# Designing a nanobody against the clostridial ribonuclease P protein

The target is the protein component of ribonuclease P from Clostridia, part of the enzyme that trims precursor tRNAs. The site spans its N-terminal segment, a β-strand, a neighbouring helix and nearby loops, and is rich in lysine and arginine. All structures and effects on binding described here are computed, not measured.

Target sequence: MKKGERLKNNNDFKKIYNKGKSYVHPLAVLYVLENSLGKNRVGFSVSKRLGNAVQRNRIKRILREVFRHKKDDLKIGYDFILIARPRIKNASYLQIDKAVLGLLNKAKLFEDKRGNS

Starting nanobody: QVQLVESGGGLVQAGDSLRLSCAASGRTEGVDAMGWFRQALGKEREFVAVIKTRRGRTYYTDSVKGRFTISRDNAKNTVYLQMNSLKPEDTAVYYCARLIEGDSGDQYYYDYDYYWGQGTQVTVSS

Computed backbone of the complex, before any changes:
């Protein structure tokens, strides 16, 4: 049975854009807003201007995979939006990985090694 | 298939302690965290505490920090909530939850699904 809230509601996106903090990289923008859900929620935004469905799905898949490898090291209780910027179209997996890592570091979202928040 | 059974609830006085238990059955693969939520009469269910499966990191809602402790016994597949210095405001049905990486089916989102137990009543009288 699935009862969880999902980060794809227009109101959720508006709230994050309006009240969240933003961090910018040439390949992507990160918006972050604290929540009270006891979990993280992540959305990936890739504009129609970035390509056809195949191209956009590739970008989203890479962003999701890059985030997945970092998720267990992040602080808990935040909503994130990763917004692809036009230059991401020609970026490699490694370049996107470094961009996301840099954004999360700028936002101070990694837990320390003690494992508590 | 996951089953969660909470126990340890009851009627206590303010200042008392209680320890809730949540026994989980079924396979644990894909489980990101286990936690406790509570729902007071006439209110929305709210987050209380969570313990991550990997590394055992914990997170608490502000109103219980310093009073409640979540812990896990991996051998028994059981999660505990030690509740100290209980207040009447802690009165609620307490639900154990598993947070499982959700089948969003959508490449645009990364989220978790909650899988709930039946709940156990905690009543704190003044």
């Amino acid at each position: 049975m699935k009862k969880g809230e999902r980060l794809k509601n227009n109101n959720d996106f508006k709230k994050i854009y309006n009240k969240g903090k933003s961090y910018v990289h040439p390949l992507a923008v990160l918006y972050v807003l604290e929540n009270s859900l006891g979990k993280n929620r992540v959305g990936f935004s890739v504009s129609k201007r970035l390509g056809n469905a195949v191209q956009r799905n590739r970008i989203k898949r890479i962003l999701r995979e890059v985030f997945r490898h970092k998720k267990d090291d992040l602080k808990i209780g935040y909503d994130f939006i990763l917004i692809a910027r036009p230059r991401i179209k020609n970026a490699s997996y490694l370049q996107i990985d470094k961009a996301v890592l840099g954004l999360l570091n700028k936002a101070k979202l990694f837990e320390d090694k003690r494992g508590n928040s | 298939q996951v089953q969660l059974v909470e126990s340890g609830g009851g009627l206590v006085q303010a200042g008392d302690s209680l320890r809730l238990s949540c026994a989980a059955s079924g396979r644990t693969e894909g489980v990101d965290a286990m936690g406790w939520f509570r729902q007071a009469l006439g209110k929305e269910r709210e987050f209380v505490a969570v313990i991550k499966t990997r590394r055992g990191r914990t997170y608490y809602t502000d109103s219980v920090k310093g009073r409640f402790t979540i812990s896990r016994d991996n051998a028994k597949n059981t999660v505990y909530l030690q509740m100290n210095s209980l207040k009447p405001e802690d009165t609620a049905v307490y639900y154990c939850a598993r947070l499982i990486e959700g089948d969003s089916g959508d490449q645009y989102y990364y989220d978790y699904d909650y899988y709930w137990g039946q709940g156990t009543q905690v009543t704190v009288s003044s």

Numbering runs sequentially along each chain, without an antibody scheme. Every mutation is in the nanobody, and each trial is built on and compared with the best design so far.

## Trial 1

Tyr59Asn changes a CDR2 residue resting on target Ile76, and Tyr109Leu a CDR3 residue against target Leu7 and Lys8. The pair is predicted to weaken binding. No reliable pose emerges, and either lost ring could be responsible.

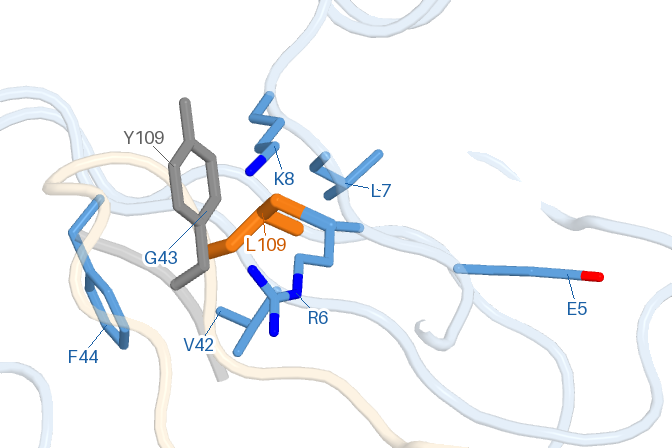
Tyr109Leu near target Leu7 and Lys8, with the old side chain gray, the new one orange and target residues blue. Dashes in these pictures mark polar contacts in a single prediction; the description keeps to bonds found in a majority of the models.

## Trial 2

Tyr108Ser shrinks a CDR3 residue that pairs backbones with target Phe44 and both packs against and hydrogen-bonds to target Lys60. This is expected to enhance affinity, and Ser108 is kept. Serine preserves both hydrogen bonds, so the ring appears dispensable, and its removal may let the loop settle better.

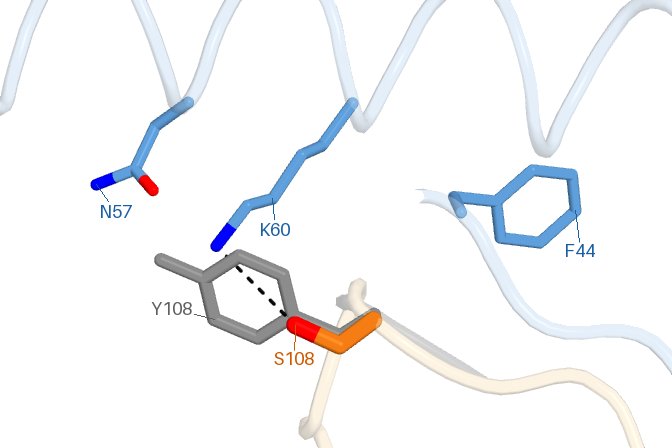
Tyr108Ser with target Phe44, Asn57 and Lys60.

## Trial 3

Tyr59Thr, Ser108Ala and Tyr109Asp alter residues contacting, respectively, target Gly38 and Ile76; Phe44 and Lys60; and Leu7, Lys8, Phe13 and Arg64. The result is a much poorer predicted binder. It has no dependable pose, perhaps because two packing rings and a hydroxyl vanish together.

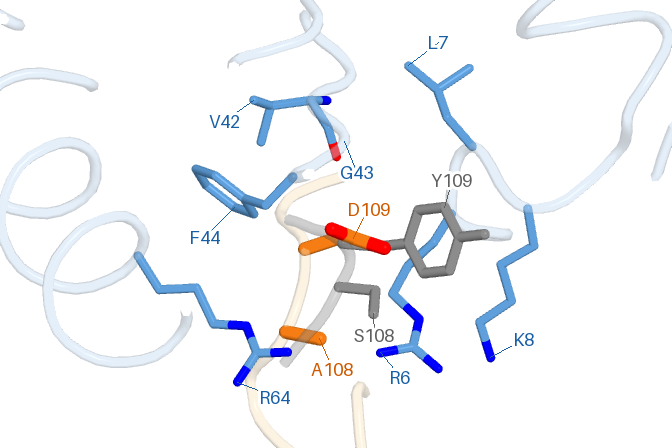
Tyr109Asp and Ser108Ala near target Leu7, Lys8 and Phe44.

## Trial 4

Ser108Asp changes the partner of target Lys60, while Tyr109His changes the ring against target Leu7, Lys8 and Phe13. Together they are expected to reduce affinity sharply. Asp108 makes a salt bridge with Lys60, but His109 no longer reaches Phe13. The new charge pair may not make up for lost packing.

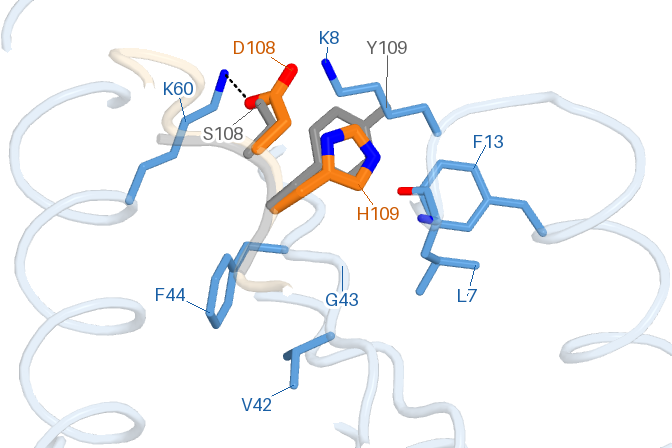
Tyr109His and Ser108Asp with target Leu7, Phe13 and Lys60.

## Trial 5

Arg55Lys in CDR2 and Asp113Glu in CDR3 alter salt bridges to target Asp73 and Arg6, respectively. Although both conserve charge, the pair is expected to hurt. Lys55 keeps its bridge but loses a hydrogen bond to the target Asp72 backbone, and Glu113 finds no stable partner. Side-chain geometry probably matters alongside charge.

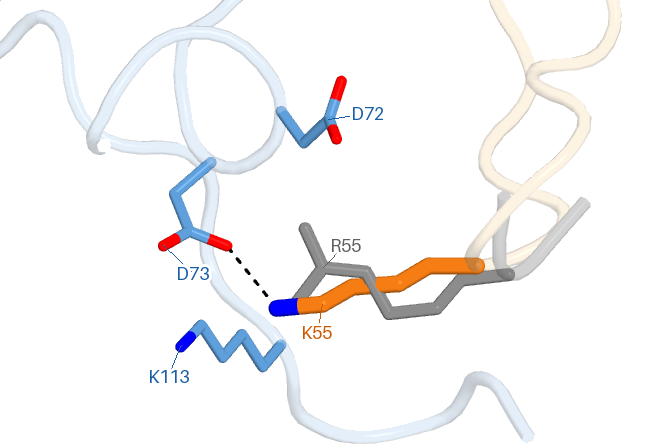
Arg55Lys beside target Asp72 and Asp73.

## Trial 6

Arg54Tyr replaces a CDR2 salt bridge to target Asp72. Tyr110Phe removes a hydroxyl from a CDR3 ring lying among target Val42, Phe44, Arg64, Phe67, Arg68 and Lys71. The combination is predicted to strengthen binding and carries forward. Tyr54 packs against Asp72, Phe110 retains every contact, and nanobody Glu101 gains a bridge to target Arg68. Phenylalanine plausibly suits this partly hydrophobic pocket, though neither mutation is isolated.

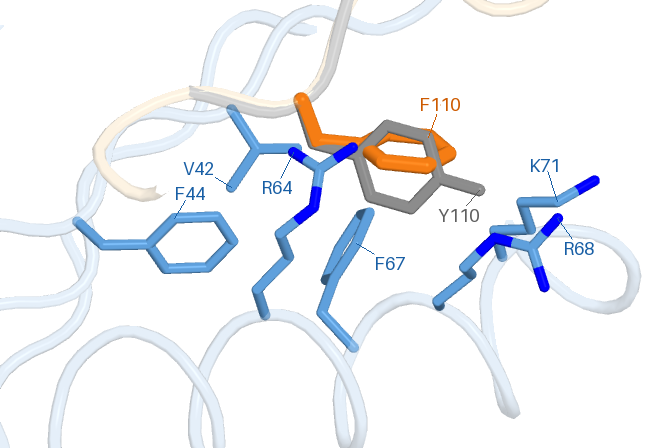
Tyr110Phe among target Val42, Phe44, Phe67 and Lys71.

## Trial 7

Ser104Trp and Gln107Ile replace CDR3 residues that only graze the target around Arg64. This variant is a poorer predicted binder. Trp104 packs against target Arg64, and Ile107 against Asn57, Lys60 and Arg61. However, nanobody Phe110 loses target Phe44 and two salt bridges disappear, suggesting that the added packing disturbs better contacts.

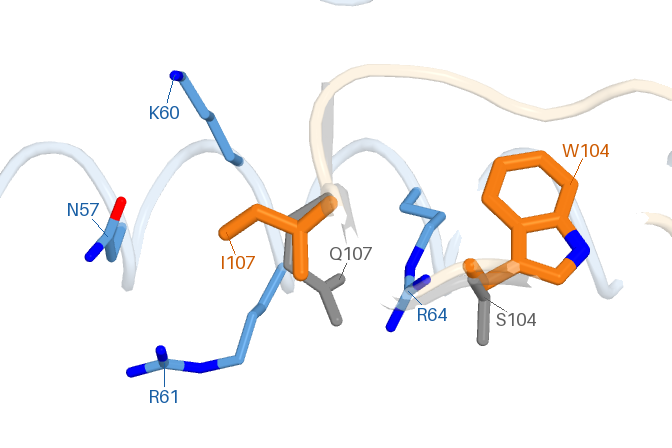
Gln107Ile and Ser104Trp with target Asn57, Lys60, Arg61 and Arg64.

## Trial 8

In CDR2, Val50Thr changes a residue brushing target Gly38 and Ile76, and Tyr54Lys replaces the ring on target Asp72. The pair is expected to reduce affinity. Lys54 forms a salt bridge with Asp72, while Thr50 loses touch with Ile76. These small shifts do not clearly explain the decline.

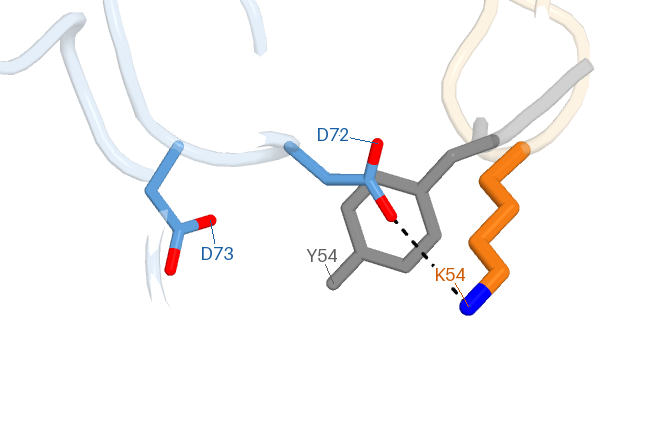
Tyr54Lys beside target Asp72 and Asp73.

## Trial 9

Asp32Trp removes a CDR1 salt bridge to target Lys71, Asp106Trp enlarges a CDR3 residue with no steady partner, and Tyr109Met replaces the ring at target Leu7, Lys8 and Phe13. Binding is predicted to weaken greatly. No convincing pose remains, and added bulk cannot be separated from ring loss as the cause.

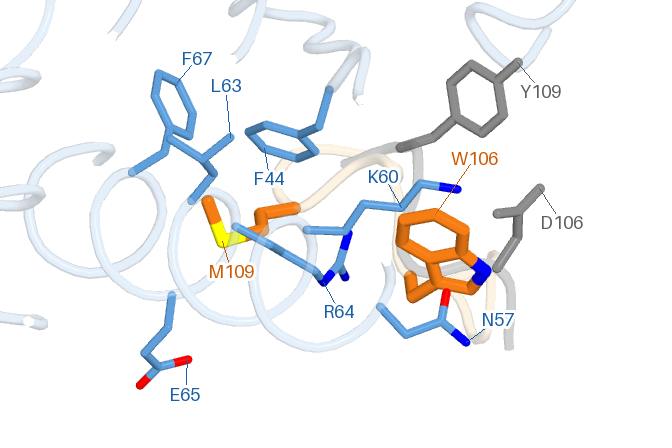
Tyr109Met and Asp106Trp, overlaid on the earlier design's pose, near target Phe44, Lys60 and Arg64.

## Trial 10

Ser108Thr adds a methyl group beside target Phe44 and Lys60. Asp111Ile replaces a CDR3 residue that bridges to target Lys39 and packs against Arg6 and Arg41. These mutations are expected to hurt badly. The placement becomes uncertain, possibly through crowding at 108 or the loss of an acid among basic residues.

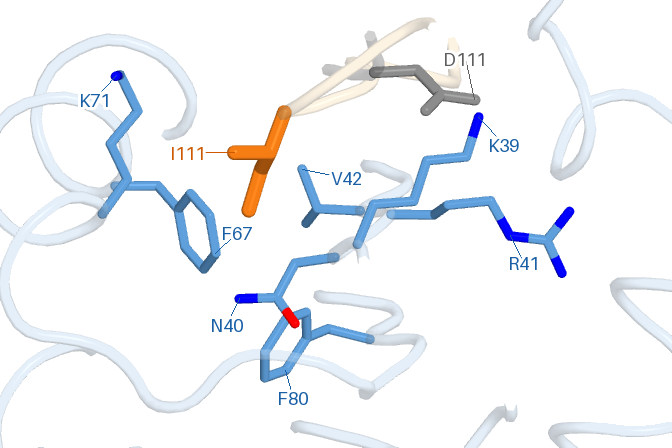
Asp111Ile near target Lys39, Arg41 and Val42.

## Trial 11

Tyr109Val removes the ring from target Leu7, Lys8 and Phe13, and Asp111Lys reverses the charge facing target Lys39. The variant is a far poorer predicted binder, with no trustworthy pose. Lost packing and charge repulsion are both plausible causes.

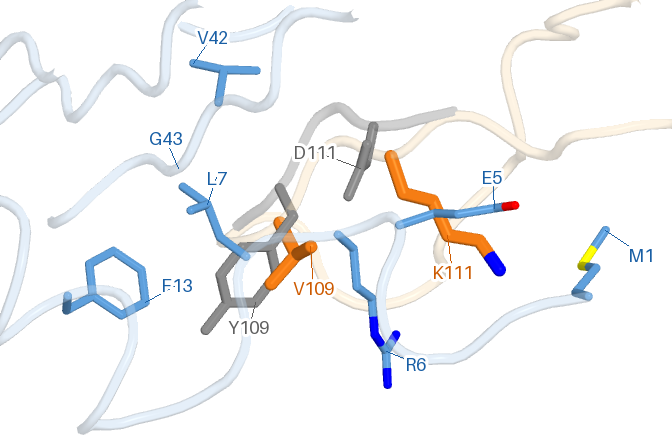
Tyr109Val and Asp111Lys near target Arg6, Leu7 and Phe13.

## Trial 12

Tyr54Asn puts a small amide in place of the ring on target Asp72. Predicted binding is essentially unchanged, and Tyr54 stays. Asparagine both packs against and hydrogen-bonds to Asp72, so a ring seems unnecessary here.

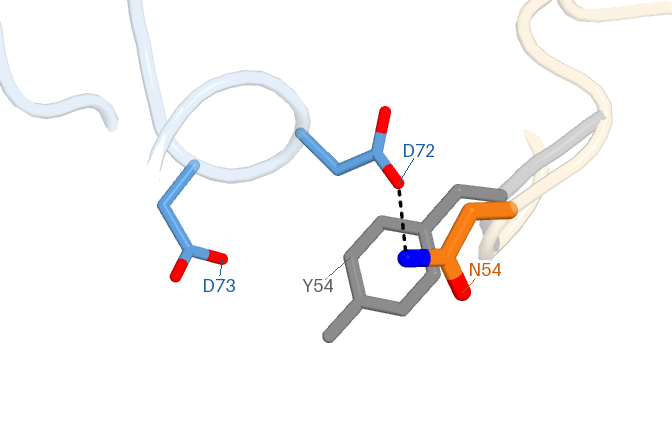
Tyr54Asn beside target Asp72 and Asp73.

## Trial 13

Gly102Ser changes a CDR3 residue just touching target Arg6, and Phe110Met changes the occupant of the pocket at target Val42, Phe44 and Phe67. The pair is expected to help and joins the best design so far. Met110 keeps every contact except target Lys71, suggesting that a flexible hydrophobic chain also fits. Ser102 still only grazes Arg6, so the contacts leave the gain unexplained.

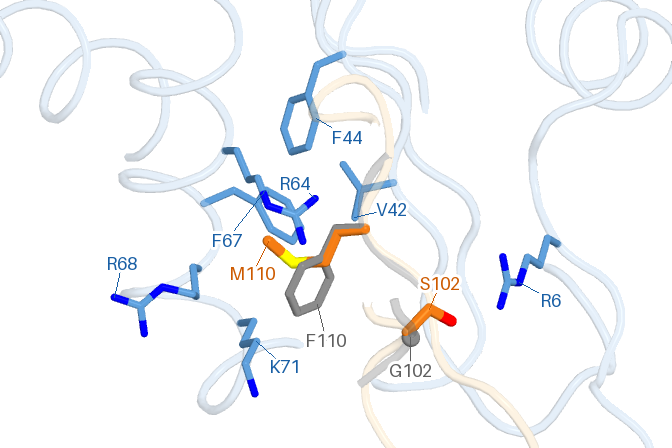
Phe110Met and Gly102Ser with target Arg6, Val42, Phe44 and Phe67.

## Trial 14

Tyr109Asp alone replaces the ring against target Leu7, Lys8 and Phe13. It is expected to reduce affinity drastically, and no reliable pose is found. Despite the basic surroundings, this position appears to need a large packing surface that aspartate cannot supply.

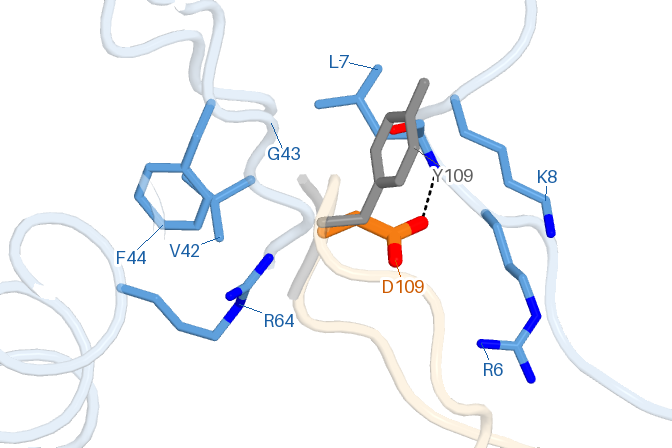
Tyr109Asp near target Leu7, Lys8 and Arg64.

## Trial 15

Asp32Tyr replaces an acid that bridges to target Lys71 but lies near target Asp72. Ser104Asp changes a residue with no lasting contact, and Met110Phe returns a ring to the pocket at target Phe44 and Phe67. The trio is predicted to strengthen binding, and all three are kept. Tyr32 packs against target Ile76, Asp104 bridges to target Arg6 and Lys8, and Phe110 trades target Arg64 for Lys71. Better charge matching may contribute, but no single mutation can be credited.

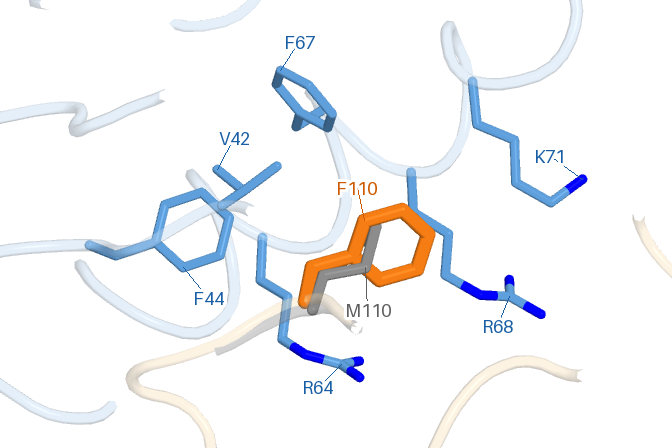
Met110Phe among target Val42, Phe44, Phe67 and Lys71.

## Trial 16

In CDR3, Leu99Tyr enlarges a residue on target Lys39, Asp104Arg reverses the charge facing target Arg6 and Lys8, and Tyr109Trp expands the ring at target Leu7 and Phe13. The result is a poorer predicted binder. Tyr99 adds contact with target Gly38 and Trp109 with target Gly43, but Arg104 loses both salt bridges, which may outweigh the extra packing.

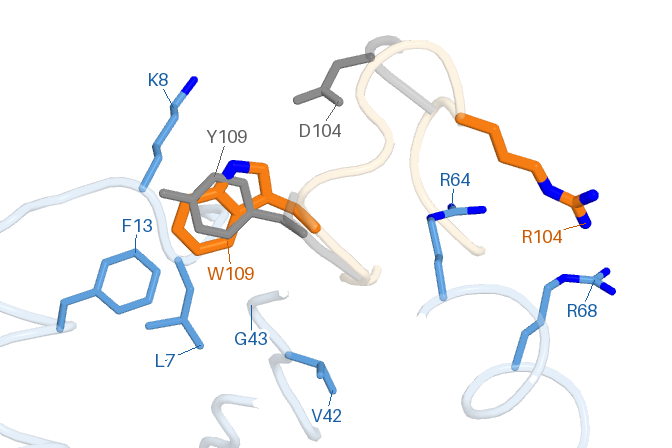
Tyr109Trp and Asp104Arg with target Leu7, Lys8, Phe13 and Arg64.

## Trial 17

Arg57Pro replaces a CDR2 residue hydrogen-bonded to the target's C-terminal tail, Glu101Pro removes bridges to target Arg64 and Arg68, and Ser108Ala removes the hydroxyl facing target Lys60. The set is expected to hurt. Pro57 keeps only target Glu111, Pro101 has no stable partner, and Ala108 retains just its backbone pairing. The lost polar contacts probably account for the decline.

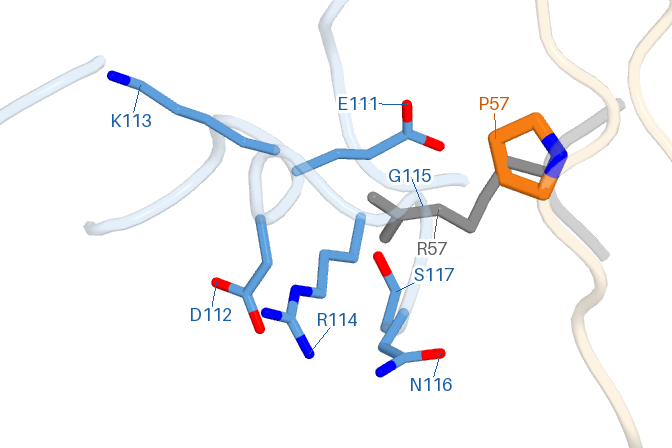
Arg57Pro beside target Glu111, Asp112, Gly115 and Asn116.

## What this target wants from a binder

The best design overall comes from trial 15 and is a far better predicted binder than the start, with a confidently modelled interface. It carries Asp32Tyr, Arg54Tyr, Gly102Ser, Ser104Asp, Tyr108Ser and Tyr110Phe.

Final nanobody: QVQLVESGGGLVQAGDSLRLSCAASGRTEGVYAMGWFRQALGKEREFVAVIKTYRGRTYYTDSVKGRFTISRDNAKNTVYLQMNSLKPEDTAVYYCARLIESDDGDQSYFDYDYYWGQGTQVTVSS

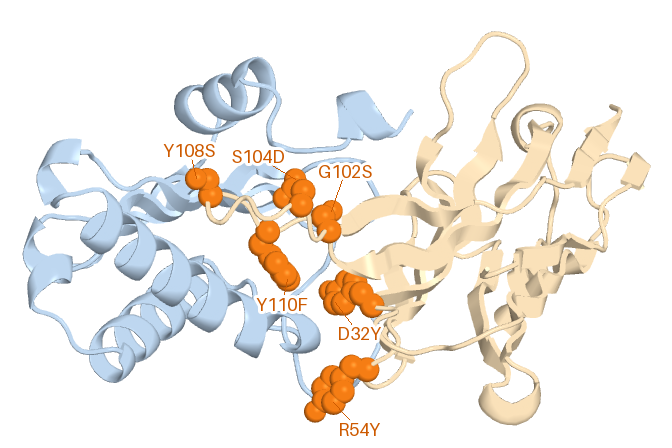
The final complex, with the target pale blue, the nanobody pale orange and side chains that differ from the start as orange spheres.

The predictions favor a CDR3 whose residues 108 and 110 pair backbones with target Phe44 and Val42. Position 108 does best as a small serine reaching target Lys60, and 110 as hydrophobic phenylalanine or methionine. Between them, Tyr109 covers target Leu7, Lys8 and Phe13; every variant with a non-aromatic residue there lacks a reliable pose.

Around this core, the predictions favor acids at 101, 104, 111 and 113, facing the target's lysines and arginines. Tyr32 and Tyr59 pack against target Ile76, Arg57 holds the target's tail, and position 54 accepts tyrosine or asparagine.

They argue against losing the ring at 109, reversing the CDR3 acids, or adding peripheral bulk at the cost of core contacts. Most of these preferences rest on combined mutations; the clearest single-mutation evidence is for Ser108 and Tyr109.